Mutating an antibody Fv against UPF0434 protein IP80_09120

The target is the bacterial UPF0434 protein IP80_09120: MSLDHRLIDLLVCPVCKGPLEMHRDAEQRPTALVCPADRLAFPLRDGIPVMLESEARPLDGPAAA

The starting antibody, numbered sequentially along its heavy (H:) and light (L:) chains, is: VH: QVQLLQSGAELVRPGSSVKISCKASGYTFTDHNIHWVKQRPGQGLEWIGQINLRLDRTHYNGNFRDKATLTADKSSSTAYMHLSSLTSEDSAVYFCARLDRRRLALDYWGQGTLVTVSA VL: DIQMTQSPASLSVSVGETVTITCRASENISSYLIWYQQKQGKSPQLLVYAADNLADGVPSRFSGSGSGTQYSLKINSLQSEDFGSYYCQHVYLGLITFGAGTKLEIK

Predicted complex (target, then binder):
């Protein structure tokens, strides 16, 4: 947990260089790093963040409605 | 230094449309999203939507999806909001504001554009 | 949708008093809660970002606090230039919701 926290603090959005938020599932397991400014979700694969624009998923969430 | 300068007041009839401009200066235009906010007289702030100038993507408050269209001209560092099918409910001051990508806050605001829709 | 309830809606106070304005979310939200000041006839101005960080040039008599569902803006030793309206703002995945506002009137 502490190693993941320190790693996350060093990461920025590869698009805007802005801050990221850790997104978690109902069991509090990390699922994605989200850039709020760009509304992009970057996946975790085997617990490793994939910080590539080509791997990002745009967020088209219900809050937009 | 950073400045958002909006176009002047509009007095228009119901059913028409308007296009409000927001000219940015003092920073690299594509580095920060532009947000638009409505304020009816004596009322609070209502978020309309935003344009991401780096990704060329827009997102809207659902209440404005059929009302507002956000565009920009990167060569002139100018953002635009088009409001269509105007009614008296659209009479308001409209602000543009810059989202600081690090603070995730609207750190600089335009002076506002008054739109009055009168029969 | 996350609802933001800002209270009080209005307040009439004297110079020198201490004021607290609250903003409550219907669900836990991130600490990206923002406070703005809007003086009569002017554009809003950023006061506080990320719940408790003062924006540049904001006097130290202003402070923000809170987490989860409850956030507050406190003004110590109120000055005559502090009258106007105050708005909280939440950002959810880059989308913005404003509180209804608090009108602060100076007696």
């Amino acid at each position: 947990m502490s190693l993941d926290h320190r790693l996350i603090d060093l990461l920025v959005c590869p698009v805007c260089k802005g801050p990221l938020e850790m997104h978690r599932d109902a069991e509090q397991r990390p699922t994605a790093l989200v850039c709020p400014a760009d509304r992009l979700a970057f996946p975790l694969r085997d617990g490793i963040p994939v910080m590539l624009e080509s791997e990002a998923r745009p967020l088209d969430g219900p809050a937009a409605a | 230094q950073v400045q958002l300068l909006q176009s002047g007041a509009e007095l228009v009839r119901p059913g028409s449309s308007v296009k409000i401009s927001c000219k940015a200066s003092g920073y690299t235009f594509t580095d920060h999203n532009i947000h638009w906010v409505k304020q009816r007289p004596g009322q609070g702030l209502e978020w309309i939507g935003q344009i991401n100038l780096r990704l060329d993507r827009t997102h809207y408050n659902g209440n404005f999806r059929d009302k507002a269209t956000l565009t920009a001209d990167k060569s002139s560092s100018t953002a635009y909001m088009h409001l269509s099918s105007l009614t008296s409910e659209d009479s308001a001051v409209y602000f543009c504001a810059r989202l600081d990508r690090r603070r995730l806050a609207l750190d600089y605001w335009g002076q506002g554009t008054l739109v009055t829709v009168s029969a | 949708d996350i609802q933001m309830t800002q209270s009080p809606a209005s307040l009439s106070v004297s110079v020198g008093e201490t004021v607290t304005i609250t903003c409550r979310a219907s669900e836990n939200i991130s600490s990206y809660l923002i406070w703005y000041q809007q003086k009569q006839g002017k554009s809003p101005q950023l006061l506080v970002y990320a719940a408790d960080n003062l924006a540049d040039g904001v006097p130290s008599r202003f402070s923000g606090s809170g987490s989860g569902t409850q956030y507050s803006l406190k003004i110590n030793s109120l000055q005559s230039e502090d009258f106007g309206s105050y708005y909280c703002q939440h950002v959810y995945l880059g989308l913005i919701t404003f509180g209804a506002g608090t009108k602060l009137e100076i007696k």

All structures and effects on binding here are computational predictions, not measurements.

H:Leu104→Tyr is expected to weaken binding relative to the starting design, our first reference. The leucine, in CDR-H3, rests against the target's Pro19, Pro36 and Ala37, a small nonpolar patch suited to an aliphatic side chain. With tyrosine, the model cannot place the antibody reliably. The larger, polar-tipped ring may fit this patch poorly, and we keep leucine.

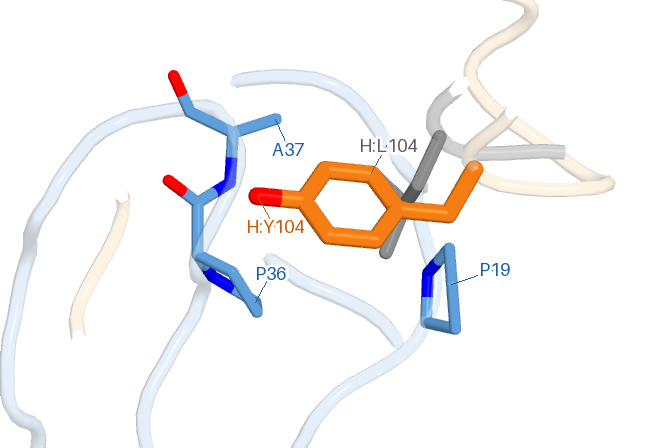
H:Leu104→Tyr beside target Pro19, Pro36 and Ala37, with the old side chain gray, the new one orange and target residues blue. Dashes in these pictures mark polar contacts in a single prediction; the text goes by what most predictions agree on, which may be fewer bonds.

With L:Leu93→Ile, the predicted grip on the target loosens. This CDR-L3 leucine hydrogen-bonds to target Arg39 through its backbone and also contacts target Leu59. The mutant yields no dependable binding geometry. Isoleucine is equally hydrophobic but branches next to the backbone, which could hinder the loop conformation behind that hydrogen bond. The reference stands.

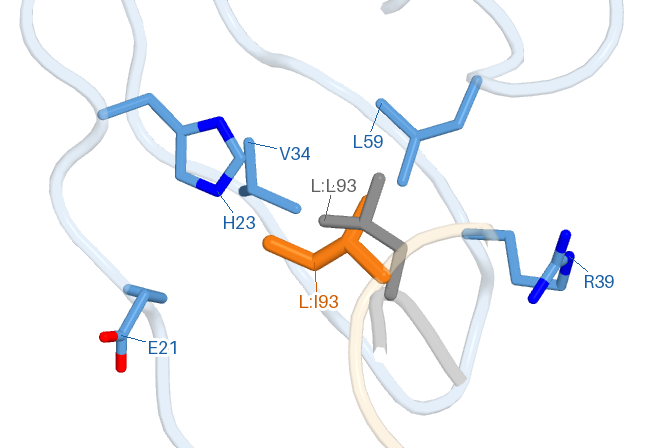
L:Leu93→Ile with target Glu21, His23, Arg39 and Leu59.

For H:His59→Tyr, predicted affinity is about level with the reference. Both rings at this CDR-H2 position lie against target Arg39, a common arrangement between aromatic groups and arginine. Tyrosine apparently does the same job without adding anything, so histidine stays.

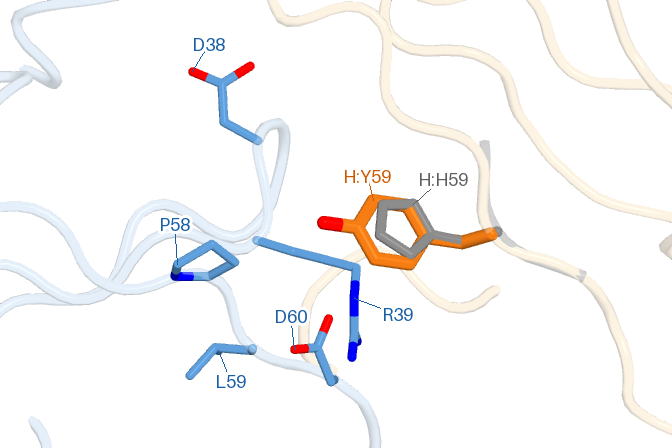
H:His59→Tyr with target Asp38, Arg39 and Asp60.

Per the model, L:Tyr92→Leu probably leaves recognition of the target intact. Either side chain at this CDR-L3 position only grazes target Arg39, suggesting that little depends on it in this pose. A tie does not replace the reference.

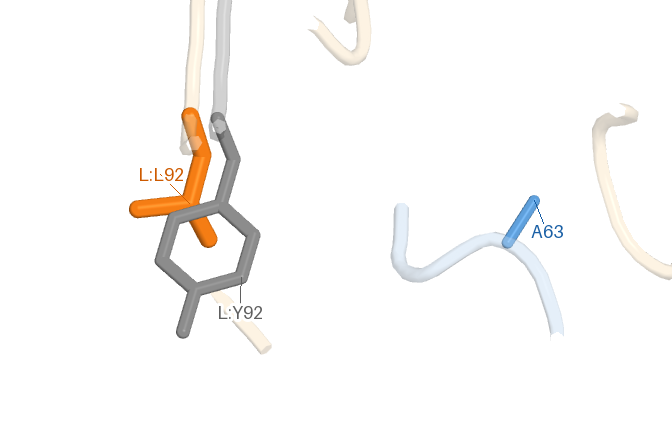
L:Tyr92→Leu with target Ala63.

The computed verdict on H:Leu55→His/L:Leu93→Lys is a loss. In the reference, H:Leu55 of CDR-H2 nestles against target Val15, Asp38 and Leu40, while L:Leu93 contacts target Leu59. Both mutations put polar groups where leucine meets nonpolar surface, and the lysine may also bring a positive charge near target Arg39. The mutant's placement is uncertain and either change could be responsible, so neither is kept.

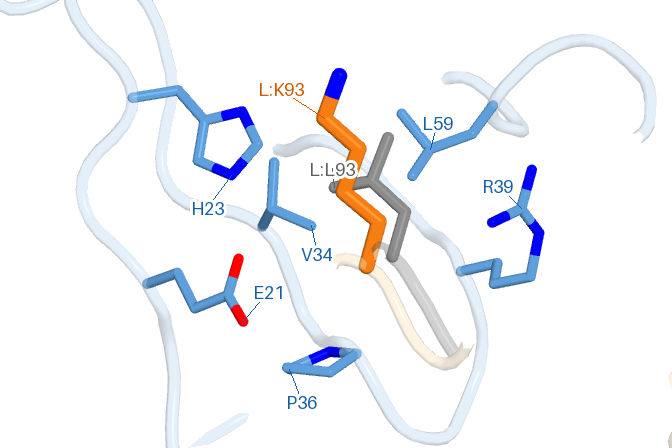
L:Leu93→Lys with target Glu21, His23, Arg39 and Leu59.

H:Leu55→Phe/H:His59→Asn/H:Leu104→Arg is expected to weaken binding. Phenylalanine adds bulk by target Val15 and Leu40, asparagine removes the ring beside target Arg39, and arginine puts a charge where leucine covered the proline patch. These are plausible liabilities, but the model settles on no trustworthy complex in which to examine them. We discard all three.

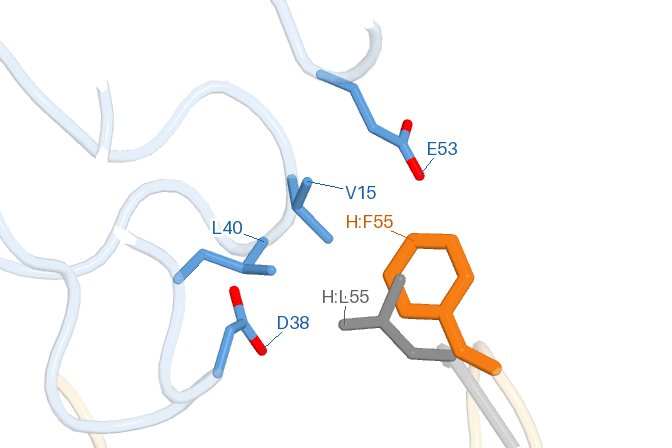
H:Leu55→Phe, laid onto the earlier design's pose, with target Val15, Asp38, Leu40 and Glu53.

The modelled grip of the H:Leu55→Ile/L:Leu95→Gly mutant loosens. The first mutation reshapes the side chain facing target Val15, Asp38 and Leu40. The second removes a CDR-L3 side chain that leans on target Arg39 and Ala63. Poorer fit, lost contact or a floppier loop could each matter, but the docking is too uncertain to say. The reference is unchanged.

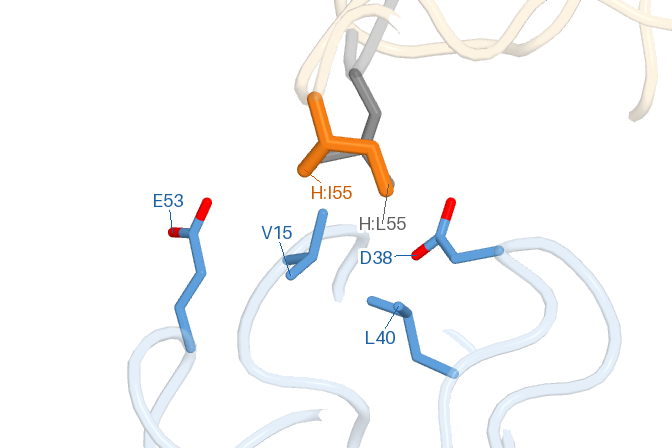
H:Leu55→Ile with target Val15, Asp38, Leu40 and Glu53.

L:Leu93→Met gives predicted parity in affinity. Methionine preserves the backbone hydrogen bond to target Arg39 and the contact with target Leu59, and also reaches target His23. Its unbranched chain seems easier to accommodate than isoleucine, but the added contact brings no clear benefit, and leucine remains.

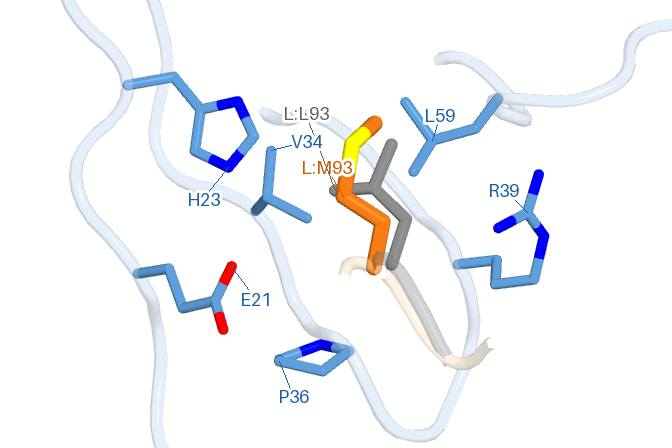
L:Leu93→Met with target His23, Arg39 and Leu59.

According to the model, L:Leu93→Gly probably enhances recognition. Glycine gives up the contact with target Leu59, but its backbone now hydrogen-bonds to target Glu21 as well as Arg39. L:Tyr92 comes to rest on target His23, while H:Leu55 loses touch with target Val15 and L:Gly94 loses its backbone hydrogen bond to target Pro36. Together with the isoleucine and methionine results, this suggests that backbone placement matters more here than hydrophobic bulk. The mutant becomes the reference.

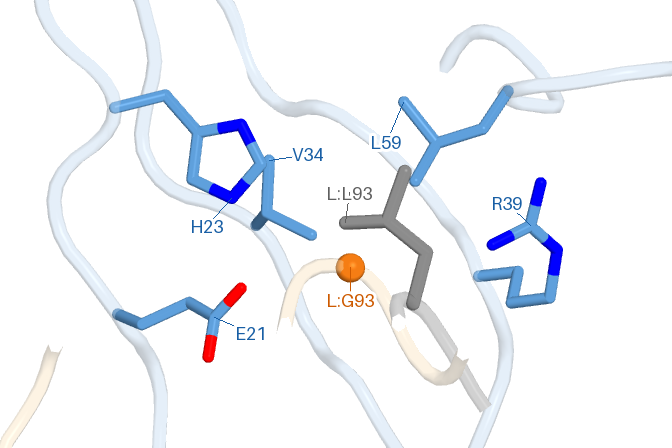
L:Leu93→Gly with target Glu21, His23, Arg39 and Leu59.

H:Arg101→Lys scores as a predicted gain. The CDR-H3 arginine lay against target Cys16 and hydrogen-bonded to its backbone. Lysine gives up that bond but stays against Cys16, adds contact with target Ala37 and forms a salt bridge with target Asp38. Neighbouring H:Arg102 also picks up target Lys17. The charge is unchanged, so the benefit probably comes from delivering it to an acidic partner. Lysine joins the reference.

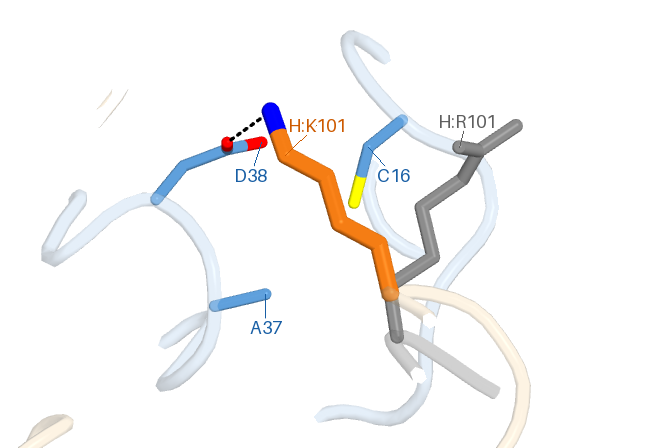
H:Arg101→Lys with target Cys16, Ala37 and Asp38.

H:Leu55→Met/H:Leu99→Ile/L:Tyr32→Trp is expected to weaken binding. Methionine retains leucine's contacts with target Asp38 and Leu40, and tryptophan in CDR-L1 sits on target Pro19 just as tyrosine does in the reference. Isoleucine in CDR-H3, however, loses leucine's contact with target Ala37. Elsewhere, L:Tyr92 gains contact with target Glu21, but H:Asn52 loses its hydrogen bond to Asp38. The losses around Ala37 and Asp38 may explain the result, though no single mutation can be blamed. None is carried forward.

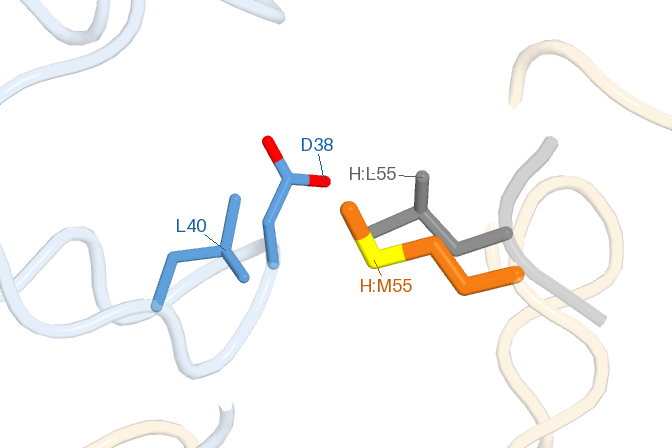
H:Leu55→Met with target Asp38 and Leu40.

With H:Arg54→Pro/H:Arg57→Met/H:Leu104→Gly, the computed grip loosens. In CDR-H2, H:Arg54 hydrogen-bonded to the backbone of target Val15, and H:Arg57 lay against target Pro58 while forming a salt bridge with target Asp60. Neither replacement keeps a lasting contact. Glycine leaves the proline patch largely uncovered, only brushing target Pro19, and H:Leu55 slips off target Leu40. A new hydrogen bond from H:Asn52 to the target's Ala37 backbone and a contact between L:Val91 and target Pro36 apparently cannot compensate. We keep the reference.

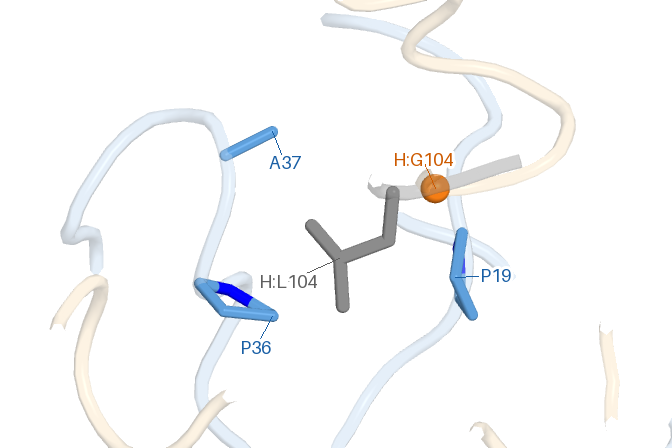
H:Leu104→Gly with target Pro19, Pro36 and Ala37.

L:Tyr32→Gln/L:Ile96→Val brings a predicted affinity gain. Where tyrosine rested on target Pro19, glutamine lies against target Glu21, and L:Tyr92 also gains contact with that glutamate. A slim, polar amide is a reasonable neighbour for a carboxylate. Neither residue at L:96 in CDR-L3 makes sustained contact with the target, but an indirect effect on loop shape is possible, so the credit belongs to the pair. Both enter the reference.

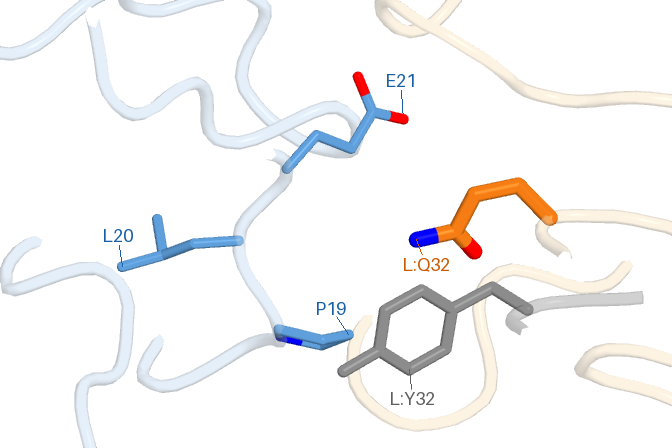
L:Tyr32→Gln with target Pro19, Leu20 and Glu21.

Per the model, H:Asn52→His/H:Arg57→Tyr/H:Lys101→Tyr probably impairs recognition severely. Histidine preserves the CDR-H2 hydrogen bond to target Asp38 and lies against that residue. H:Tyr57 trades target Pro58 and Asp60 for contact with target Arg39 and a hydrogen bond to the Asp38 backbone. H:Tyr101 still covers target Cys16 and Ala37 but cannot form a salt bridge. L:Gly94 gains a backbone hydrogen bond to Arg39, while H:His59 loses the hydrogen bond it had acquired to that arginine and L:Leu95 loses its contact there. Many contacts survive, so losing the salt bridges to both Asp38 and Asp60 is a likely cause. The mutant is dropped.

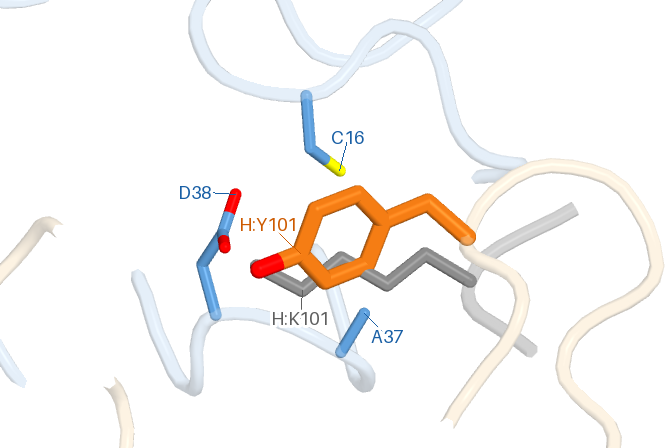
H:Lys101→Tyr with target Cys16, Ala37 and Asp38.

For H:Asn33→Val/H:His59→Asp, the modelled verdict is a loss. The CDR-H1 asparagine hydrogen-bonded to the backbone of target Ala37, which valine's side chain cannot do and now only skims. Aspartate stays against target Arg39 and forms a salt bridge with it, but gives up histidine's hydrogen bonds to Arg39 and target Asp60, whose negative charge may also repel it. A new salt bridge thus does not guarantee a better design, and the reference holds.

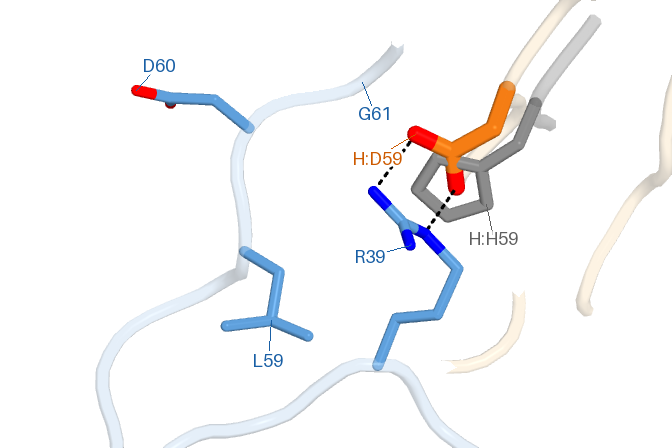
H:His59→Asp with target Arg39, Leu59 and Asp60.

L:Ser30→Asn/L:Val91→Asn/L:Leu95→Glu is expected to improve binding. L:Asn30 in CDR-L1 lightly meets target Leu20 and Glu21, where serine had no consistent contact. L:Asn91 in CDR-L3, like valine before it, only brushes target Glu21 and Pro36. The clearest change is that glutamate replaces leucine's nonpolar contact with target Arg39 by a salt bridge, while H:His59 releases its hydrogen bond to that arginine. The charge pairing is a plausible source of the gain, although it is not tested alone. All three mutations are kept.

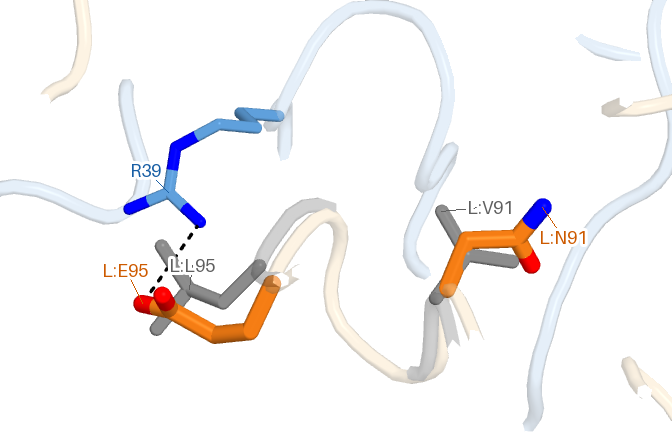
L:Leu95→Glu and L:Val91→Asn with target Arg39.

This mutant is the best design overall, with a confidently modelled interface and far better predicted binding than the start. It carries H:Arg101→Lys/L:Ser30→Asn/L:Tyr32→Gln/L:Val91→Asn/L:Leu93→Gly/L:Leu95→Glu/L:Ile96→Val.

Its sequence is: VH: QVQLLQSGAELVRPGSSVKISCKASGYTFTDHNIHWVKQRPGQGLEWIGQINLRLDRTHYNGNFRDKATLTADKSSSTAYMHLSSLTSEDSAVYFCARLDKRRLALDYWGQGTLVTVSA VL: DIQMTQSPASLSVSVGETVTITCRASENINSQLIWYQQKQGKSPQLLVYAADNLADGVPSRFSGSGSGTQYSLKINSLQSEDFGSYYCQHNYGGEVTFGAGTKLEIK

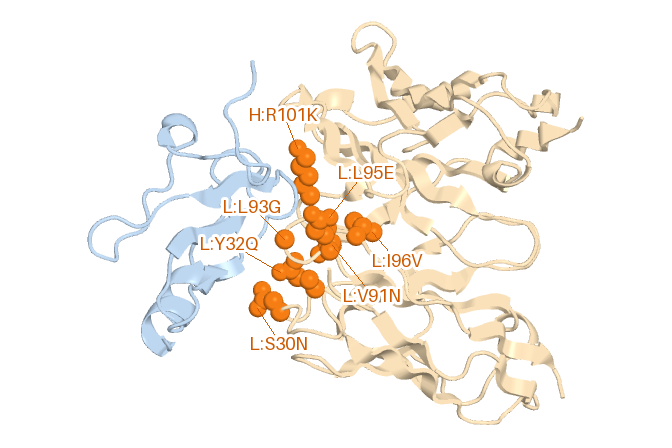
The whole final complex, with the target pale blue, the antibody pale orange and side chains that differ from the start shown as orange spheres.

The predictions favor a binder that meets the target's adjacent Asp38 and Arg39 with opposite charges: lysine at H:101 and glutamate at L:95. Hydrogen bonds surround these pairs, from H:Asn33 to the target's Ala37 backbone, H:Asn52 to Asp38 and H:His59 to target Asp60. Target Glu21 is served by glutamine at L:32 and by the backbone of glycine at L:93, which also bonds to Arg39. The favored design retains arginines at H:54, finally paired with target Glu53, and H:57, against target Pro58.

For the nonpolar surfaces, the predictions favor leucine: H:104 over target Pro19, Pro36 and Ala37, H:99 against Ala37, and H:55 beside target Leu40. Every mutant altering one of these fares worse, though only H:Leu104→Tyr is tested alone. They argue against tyrosine at H:104 and isoleucine at L:93 and, from combined mutations only, against stripping the heavy chain's positive charges or the H:Asn33 hydrogen bond. What they appear to reward is well-placed charge and backbone hydrogen bonding, rather than larger side chains.